Target, the bacterial endoribonuclease VapD (possibly a single domain of it): MYAIAFDLKVSDLEQHYSGNSYNNAYGDIKKYLETKGFTRQQGSVYFGDPDQVDAVKCVMAVNALSNQFPWFKQCVTDIRMLRIEENNDLTPAL

Starting antibody Fv: VH: EVQLVESGGGLVQPGGSLRLSCAASGFTIKSTAIHWVRQAPGKGLEWVASIYRGGSSKYYADSVKGRFTISADTSKNTAYLQMNSLRAEDTAVYYCARENRKWVLDYWGQGTLVTVSS VL: DIQMTQSPSSLSASVGDRVTITCRASQSILDDLAWYQQKPGKAPKLLIYSASKLQSGVPSRFSGSRSGTDFTLTISSLQPEDFATYYCQQYYDKRRTFGQGTKVEIK

The predicted pose of the binder on its target:
């Protein structure tokens, strides 16, 4: 299973995002990545459905995201693809 | 070379059933998605169903939901469309097509004709 | 479902003409639109993806553009092999939809 994780700089969003609130930028990203087989896990971490998403699809999704939203490239401070071998729920350890 | 070959079309009465096959070669269906697209005689293209990587991610057009089931046998590199409760409006050429990594349908089979008539 | 309204339904043109076909989405689909060409008795062939990007092996006389929810396929100089039916398809939603098609006929 693969995931995309990214960080956006709020000051860059305030400068470059064309909407009324920079929080709408996170909504735009969420809507788009969901059409490409990703689900937001928490924050800006998106898990790819193993049936729809492989490593190449992650790269293509990020490329498409940056083309669809020109402000995205300006606001990203870090973006990674993660290969996940196991996804374990740690709630029982609380 | 990438090829898709549909089979299983024919004449069937309303309310009947047919199973279409889409045999893939030159790629593995486990690596991508297979789509079914139909075209009624003299009409446009209508998307019908998709299955991703031969797995549990499946999608259907409203016009066929509950009547058609898409499936795959990855060991045979073949996708299937089980068509139940067939109606006259299901009469069409049925194509299978491969979704590439840019989410578009880059390779199509030749089609198989399904005729639903009394 | 996202409706794709394609116009015109048919057109007649001569070899060498500039041909323009339009497709309108019922909601925003961003650039998630493809164009296909279909000749009689044949399967569709991919021409354009991402609204404006040319598929490998497709002649450069084909181009696509987007303005909001309006999409345009242009053939800059029509050739004899371009007489066919053209379809747009949105792939923004998993439940894809095609336009109704535009038949391009020889004048």
């Amino acid at each position: 299973m693969y995931a995309i994780a990214f960080d956006l700089k709020v000051s860059d969003l305030e400068q470059h995002y064309s909407g009324n609130s920079y929080n709408n930028a996170y909504g735009d990203i969420k809507k788009y990545l969901e059409t490409k087989g990703f689900t937001r896990q928490q924050g800006s971490v998106y898990f790819g459905d193993p049936d729809q998403v492989d490593a190449v699809k992650c790269v293509m999704a990020v490329n498409a995201l940056s083309n669809q939203f020109p402000w995205f490239k300006q606001c990203v401070t870090d973006i990674r693809m993660l290969r996940i071998e196991e996804n374990n729920d740690l709630t029982p350890a609380l | 070379e990438v090829q898709l070959v549909e089979s299983g079309g024919g004449l069937v009465q309303p309310g009947g059933s047919l199973r279409l096959s889409c045999a893939a070669s030159g790629f593995t269906i486990k690596s991508t998605a297979i789509h079914w697209v139909r075209q009624a005689p003299g009409k446009g293209l209508e998307w019908v169903a998709s299955i991703y990587r031969g797995g549990s991610s499946k999608y259907y057009a409203d016009s066929v939901k509950g009547r058609f089931t898409i499936s795959a046998d990855t060991s045979k590199n073949t996708a299937y469309l089980q068509m139940n409760s067939l109606r006259a409006e299901d009469t069409a050429v049925y194509y299978c097509a491969r979704e590439n990594r840019k989410w578009v349908l880059d390779y199509w089979g030749q089609g198989t004709l399904v005729t639903v008539s009394s | 479902d996202i409706q794709m309204t394609q116009s015109p339904s048919s057109l007649s043109a001569s070899v060498g003409d500039r041909v323009t076909i339009t497709c309108r989405a019922s909601q925003s689909i961003l650039d998630d639109l493809a164009w296909y060409q279909q000749k009689p008795g044949k399967a569709p062939k991919l021409l354009i993806y991402s609204a404006s990007k040319l598929q490998s092996g497709v002649p450069s006389r084909f181009s696509g553009s987007r303005s909001g929810t309006d999409f345009t396929l242009t053939i800059s100089s029509l050739q004899p092999e371009d007489f066919a039916t053209y379809y747009c398809q949105q792939y923004y939603d998993k439940r894809r939809t095609f336009g109704q098609g535009t038949k391009v006929e020889i004048k």

The site combined a helical surface, including Tyr32, Thr35, Lys36, Lys57, Met60 and Gln68, with a polar loop carrying Asp49, Asp51, Gln52 and Asp54. Antibody residues are prefixed HC (heavy chain) or LC (light chain), and residues without a prefix belong to the target. Numbering is sequential along each chain rather than by an antibody scheme. All structures were predicted, and every statement about binding rests on computed assessments of their interfaces, not on measurement. Each variant was made from, and compared with, the best design so far, called the template.

The first edit was HC Arg101→Tyr in CDR-H3, where the arginine formed a salt bridge with Asp54 and lay against Val56 and Lys57. The modelled interface improved, and this variant became the template. The tyrosine gave up the salt bridge but still covered Val56 and Lys57. An aromatic ring may suit these aliphatic surfaces better, and it avoids placing a positive charge beside Lys57.

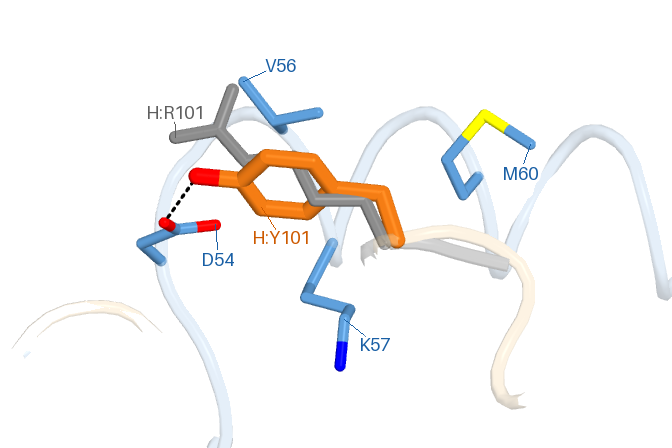
HC Arg101→Tyr near Asp54, Val56, Lys57 and Met60, with the old side chain in gray, the new one in orange and target residues in blue. Dashes in these pictures mark polar contacts in a single prediction; a bond that most other predictions lack is treated as absent in the text.

In CDR-L3, LC Tyr92→Glu replaced a ring that rested on Thr35. Predicted binding was sharply reduced, and the edit was dropped. The antibody could no longer be placed reliably on the target. Presumably the flexible, charged glutamate was a poor substitute for a broad surface covering the threonine.

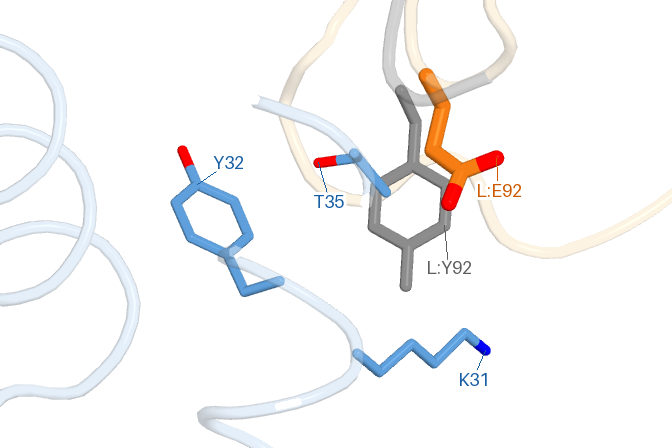
LC Tyr92→Glu with target Lys31, Tyr32 and Thr35.

LC Lys94→Gln altered a side chain in the same loop that hydrogen-bonded to Gln52 and the Thr35 backbone. Predicted binding was essentially unchanged, so the template kept its lysine. Glutamine made the same bonds, and the LC Tyr91 backbone gained one to Lys36. A long hydrogen-bonding side chain apparently sufficed here, with or without a charge.

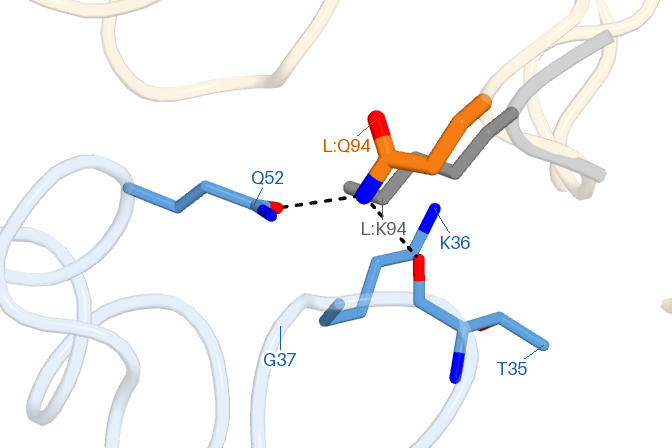
LC Lys94→Gln beside Thr35, Lys36, Gly37 and Gln52.

HC Glu99→Ser shortened the CDR-H3 residue that formed a salt bridge with Lys57. This variant came out far behind in the prediction and was discarded. No dependable binding mode emerged. Serine has neither the charge nor the reach of glutamate, which suggested that pairing with Lys57 helped anchor the complex.

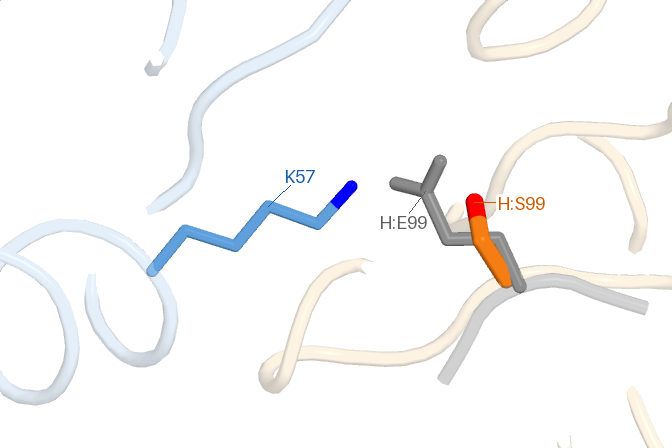
HC Glu99→Ser and target Lys57.

HC Tyr59→Lys, at a CDR-H2 residue hydrogen-bonded to Gln52, was combined with LC Tyr92→Gly, at the ring on Thr35. The modelled interface deteriorated, and neither edit was kept. Both new residues only grazed their former partners. HC Arg53 gained contact with Gln52, but HC Tyr52 left Asp51, HC Ser57 lost its bond to Asp49, and LC Lys94 lost its bond to the Thr35 backbone. Uncovering Thr35 may have loosened the fit, although the two edits were not separated.

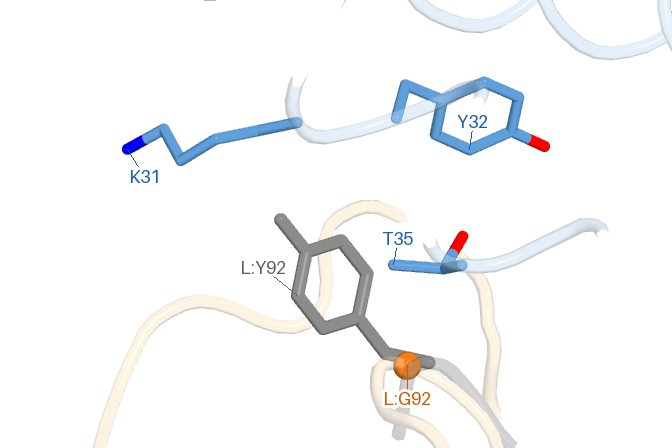
LC Tyr92→Gly with Lys31, Tyr32 and Thr35.

Another variant paired HC Ser57→Asp with HC Asn100→Leu. The serine, in CDR-H2, hydrogen-bonded to Asp49, lay against Asp51 and bonded to it through the backbone; the asparagine, in CDR-H3, scarcely reached Lys57. The result was a much poorer predicted binder, and the template was retained. Its position on the target was uncertain. A carboxylate facing Asp49 and Asp51 would probably be repelled, though the leucine could also have disturbed CDR-H3.

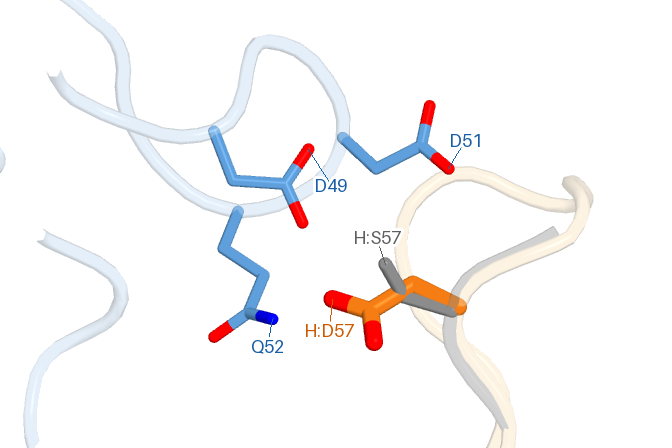
HC Ser57→Asp near Asp49, Asp51 and Gln52, with the variant superposed on the template's pose.

LC Tyr91→Trp and LC Tyr92→Arg changed adjacent rings, the former in marginal contact with Lys36 and the latter on Thr35. Predicted binding fell steeply, and both edits were set aside. The model gave no trustworthy arrangement of the complex. Arginine may have been unwelcome near Lys31 and Lys36, or the larger tryptophan may have crowded the loop.

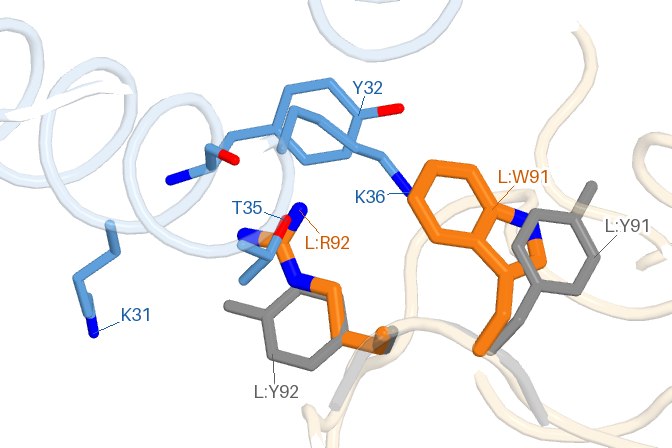
LC Tyr91→Trp and LC Tyr92→Arg near Lys31, Tyr32, Thr35 and Lys36, overlaid on the template's pose.

HC Tyr52→Ser was tested with HC Trp103→Val. The tyrosine lay against Asp51 and Gln52, while the tryptophan, in CDR-H3, spanned Lys36, Lys57, Met60, Ala61 and Ala64. The modelled interface deteriorated severely, so the pair was not carried forward. Docking became unreliable. Valine could hardly fill the largely nonpolar patch occupied by the indole, but the loss of the tyrosine ring may have mattered as well.

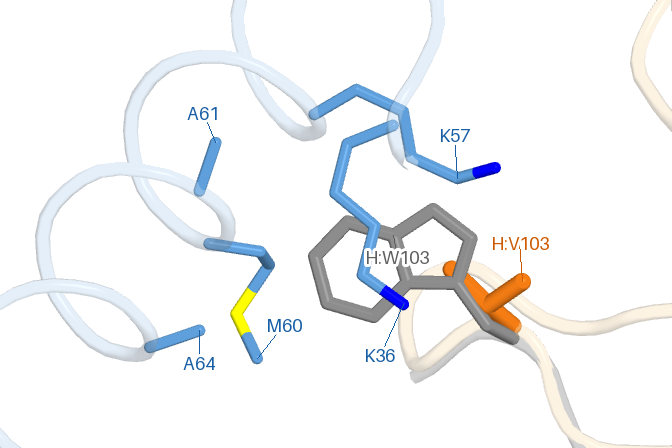
HC Trp103→Val with Lys36, Lys57, Met60, Ala61 and Ala64, placed in the template's pose.

HC Ser57→Thr, at the serine facing Asp49 and Asp51, was accompanied by LC Asp31→Ser in CDR-L1, where the aspartate touched Gln68 and bonded to it through the backbone. This variant came out ahead in the prediction and became the template. The threonine preserved the serine's contacts, added a side-chain hydrogen bond to Asp51 and packed against Gln52. LC Ser31 kept only the backbone bond to Gln68. Retaining a hydroxyl for the acidic loop while adding a methyl group plausibly tightened the fit, but the gain could not be assigned to either edit alone.

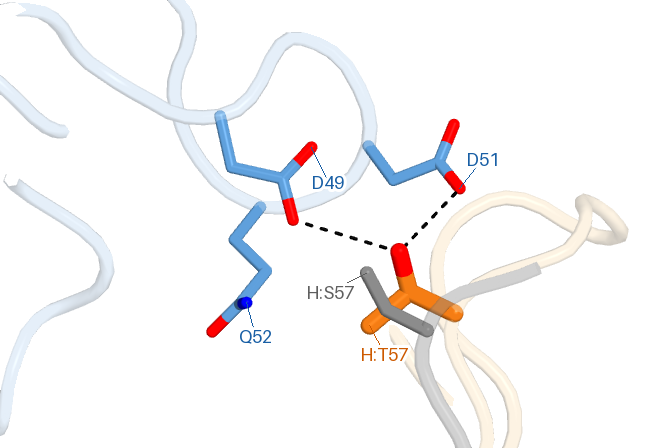
HC Ser57→Thr beside Asp49, Asp51 and Gln52.

HC Tyr59→Phe removed the hydroxyl that bonded to Gln52, and in the same variant LC Leu30→Thr changed a CDR-L1 residue lying on Tyr32 and Gln68. Predicted binding was reduced, and neither edit was adopted. The phenylalanine made little contact with Gln52, whereas the threonine still touched both of the leucine's partners. LC Arg66 gained a hydrogen bond to Gln68, but the LC Asp32 bond to Gln68 and the HC Ser56 side-chain bond to Asp51 disappeared. The smaller, more polar threonine may have covered Tyr32 less well, though its effect was not isolated.

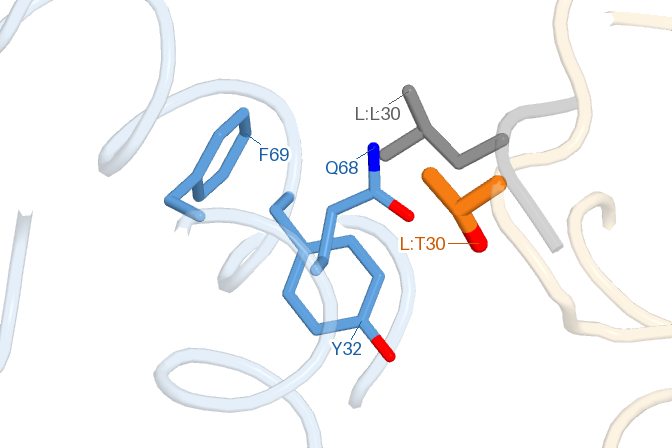
LC Leu30→Thr with Tyr32, Gln68 and Phe69.

HC Tyr59→Asp changed the same partner of Gln52 on its own. The variant came out about level in the prediction, and the template stayed as it was. The aspartate had no consistent target contact. The LC Tyr91 backbone gained a bond to Lys36, while HC Tyr101 lost a contact it had made with Met60 in the template. The tyrosine's bond to Gln52 thus seemed dispensable, which cast some suspicion on the light-chain edits in the earlier pairs involving HC Tyr59.

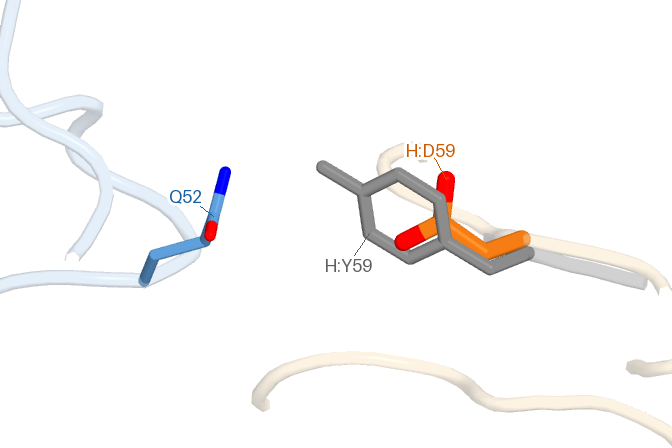
HC Tyr59→Asp and target Gln52.

HC Arg53→Tyr replaced a CDR-H2 residue that packed against Asp51 and Asp54, bonded to the Asp51 backbone and formed a salt bridge with Asp54. Predicted binding hardly moved, and the edit was not kept. The tyrosine lay along Asp51, Gln52 and Val53 and hydrogen-bonded to the backbones of Gln52 and Asp54. Meanwhile, Asp51 lost its packing with HC Tyr52 and its bonds to the backbones of HC Ser56 and HC Thr57. The new contacts appeared to offset those lost, and the salt bridge did not seem essential.

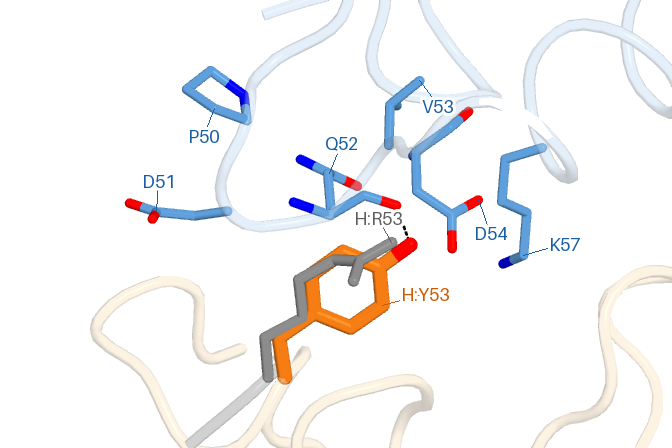
HC Arg53→Tyr with Pro50, Asp51, Gln52, Val53, Asp54 and Lys57.

LC Asp32→Lys reversed the charge of a CDR-L1 residue that formed a salt bridge with Lys36 and hydrogen bonds with Tyr32 and Gln68. It gave a far poorer predicted binder and was discarded. The prediction failed to settle on a credible complex, most likely because attraction to Lys36 had become repulsion and the hydrogen-bond acceptor was gone.

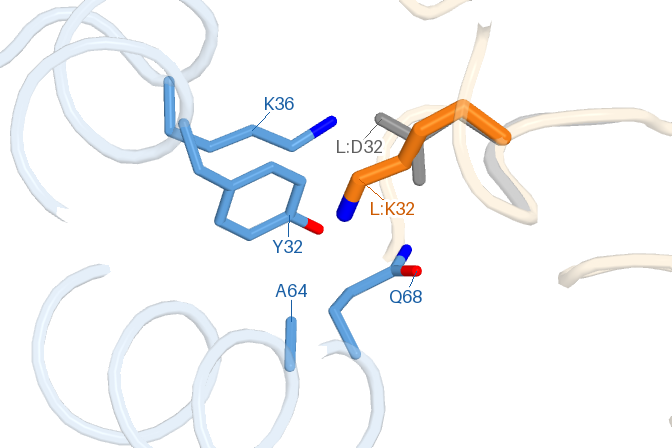
LC Asp32→Lys near Tyr32, Lys36, Ala64 and Gln68, superposed on the template's pose.

LC Asp32→Phe put a neutral ring at that same partner of Tyr32, Lys36 and Gln68, together with LC Tyr91→Phe at the edge of Lys36. Predicted binding was greatly reduced, and the template was unchanged. The binding geometry was again unresolved. A contribution from LC Phe91 could not be excluded, but both replacements of LC Asp32 were consistent with a need for its carboxylate.

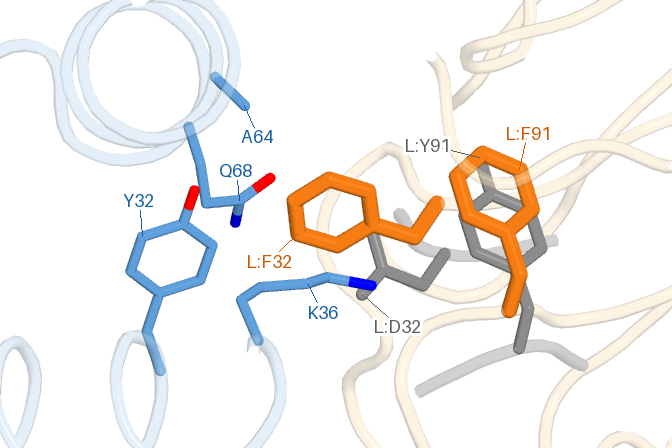
LC Asp32→Phe and LC Tyr91→Phe with Tyr32, Lys36, Ala64 and Gln68.

LC Tyr92→Ser exchanged the ring on Thr35 for a small polar side chain. The variant fell behind in the prediction and was not retained. Serine only brushed Thr35, LC Asp32 lost its bond to Tyr32, and HC Tyr101 shifted its packing from Met60 to Lys57. Every variant lacking this ring had fared worse, suggesting that it both covered Thr35 and steadied neighboring contacts. Those with a small neutral replacement had suffered less than those with a charged one.

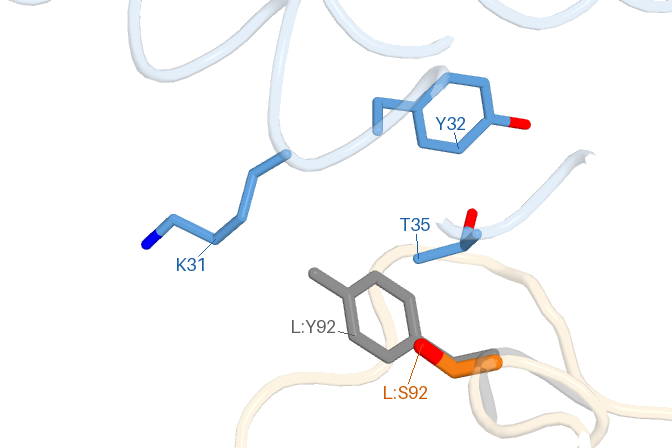
LC Tyr92→Ser beside Lys31, Tyr32 and Thr35.

HC Arg53→Gly removed the side chain that contacted Asp51 and paired with Asp54. The modelled interface improved, and the edit was carried forward. The glycine formed a backbone-to-backbone hydrogen bond with Asp51. Since tyrosine had offered no net advantage over arginine, a close main-chain approach to the target loop may have mattered more here than the contacts of a large side chain.

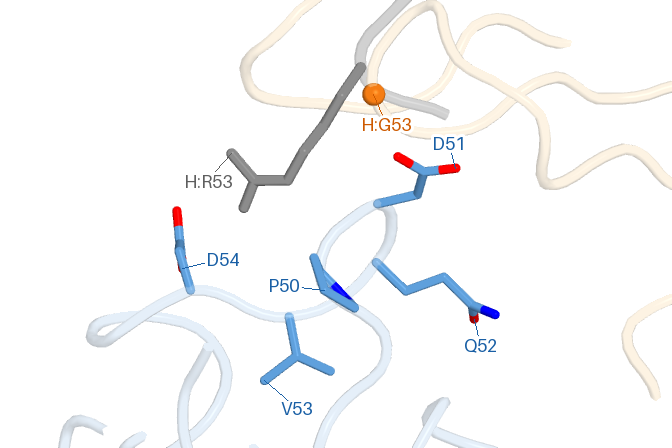
HC Arg53→Gly with Pro50, Asp51, Gln52, Val53 and Asp54.

The best design overall carried HC Arg53→Gly, HC Ser57→Thr, HC Arg101→Tyr and LC Asp31→Ser. It was a far better predicted binder than the starting antibody, with a confidently modelled interface.

Final Fv: VH: EVQLVESGGGLVQPGGSLRLSCAASGFTIKSTAIHWVRQAPGKGLEWVASIYGGGSTKYYADSVKGRFTISADTSKNTAYLQMNSLRAEDTAVYYCARENYKWVLDYWGQGTLVTVSS VL: DIQMTQSPSSLSASVGDRVTITCRASQSILSDLAWYQQKPGKAPKLLIYSASKLQSGVPSRFSGSRSGTDFTLTISSLQPEDFATYYCQQYYDKRRTFGQGTKVEIK

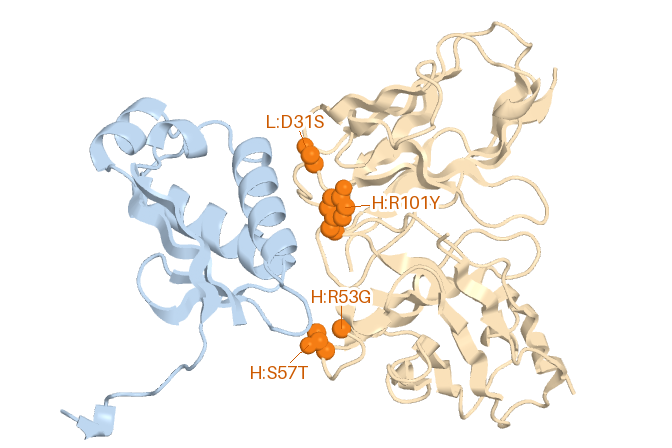
The whole final complex, with the target in pale blue, the antibody in pale orange and side chains that differ from the start as orange spheres.

Against this target, the predictions favored acidic partners for the helical lysines: HC Glu99 for Lys57, and LC Asp32 for Lys36 and nearby Gln68. They favored aromatic cover on the helices, from HC Tyr101 on Val56 and Lys57 and from LC Tyr92 on Thr35. HC Trp103 on the patch around Met60 and LC Leu30 on Tyr32 probably helped too, although each was changed only in a pair. The loop around Asp49 and Asp51 was best met by backbone bonds and small neutral residues, namely HC Gly53, HC Ser56 and HC Thr57, with HC Tyr52 packed alongside. Salt bridges to Asp54 were unnecessary, and HC Tyr59 and LC Lys94 each tolerated a polar substitute. The predictions argued against removing either acidic anchor, replacing the ring on Thr35 with a small or charged residue and, less certainly, shrinking HC Trp103 or pointing a carboxylate at the acidic loop.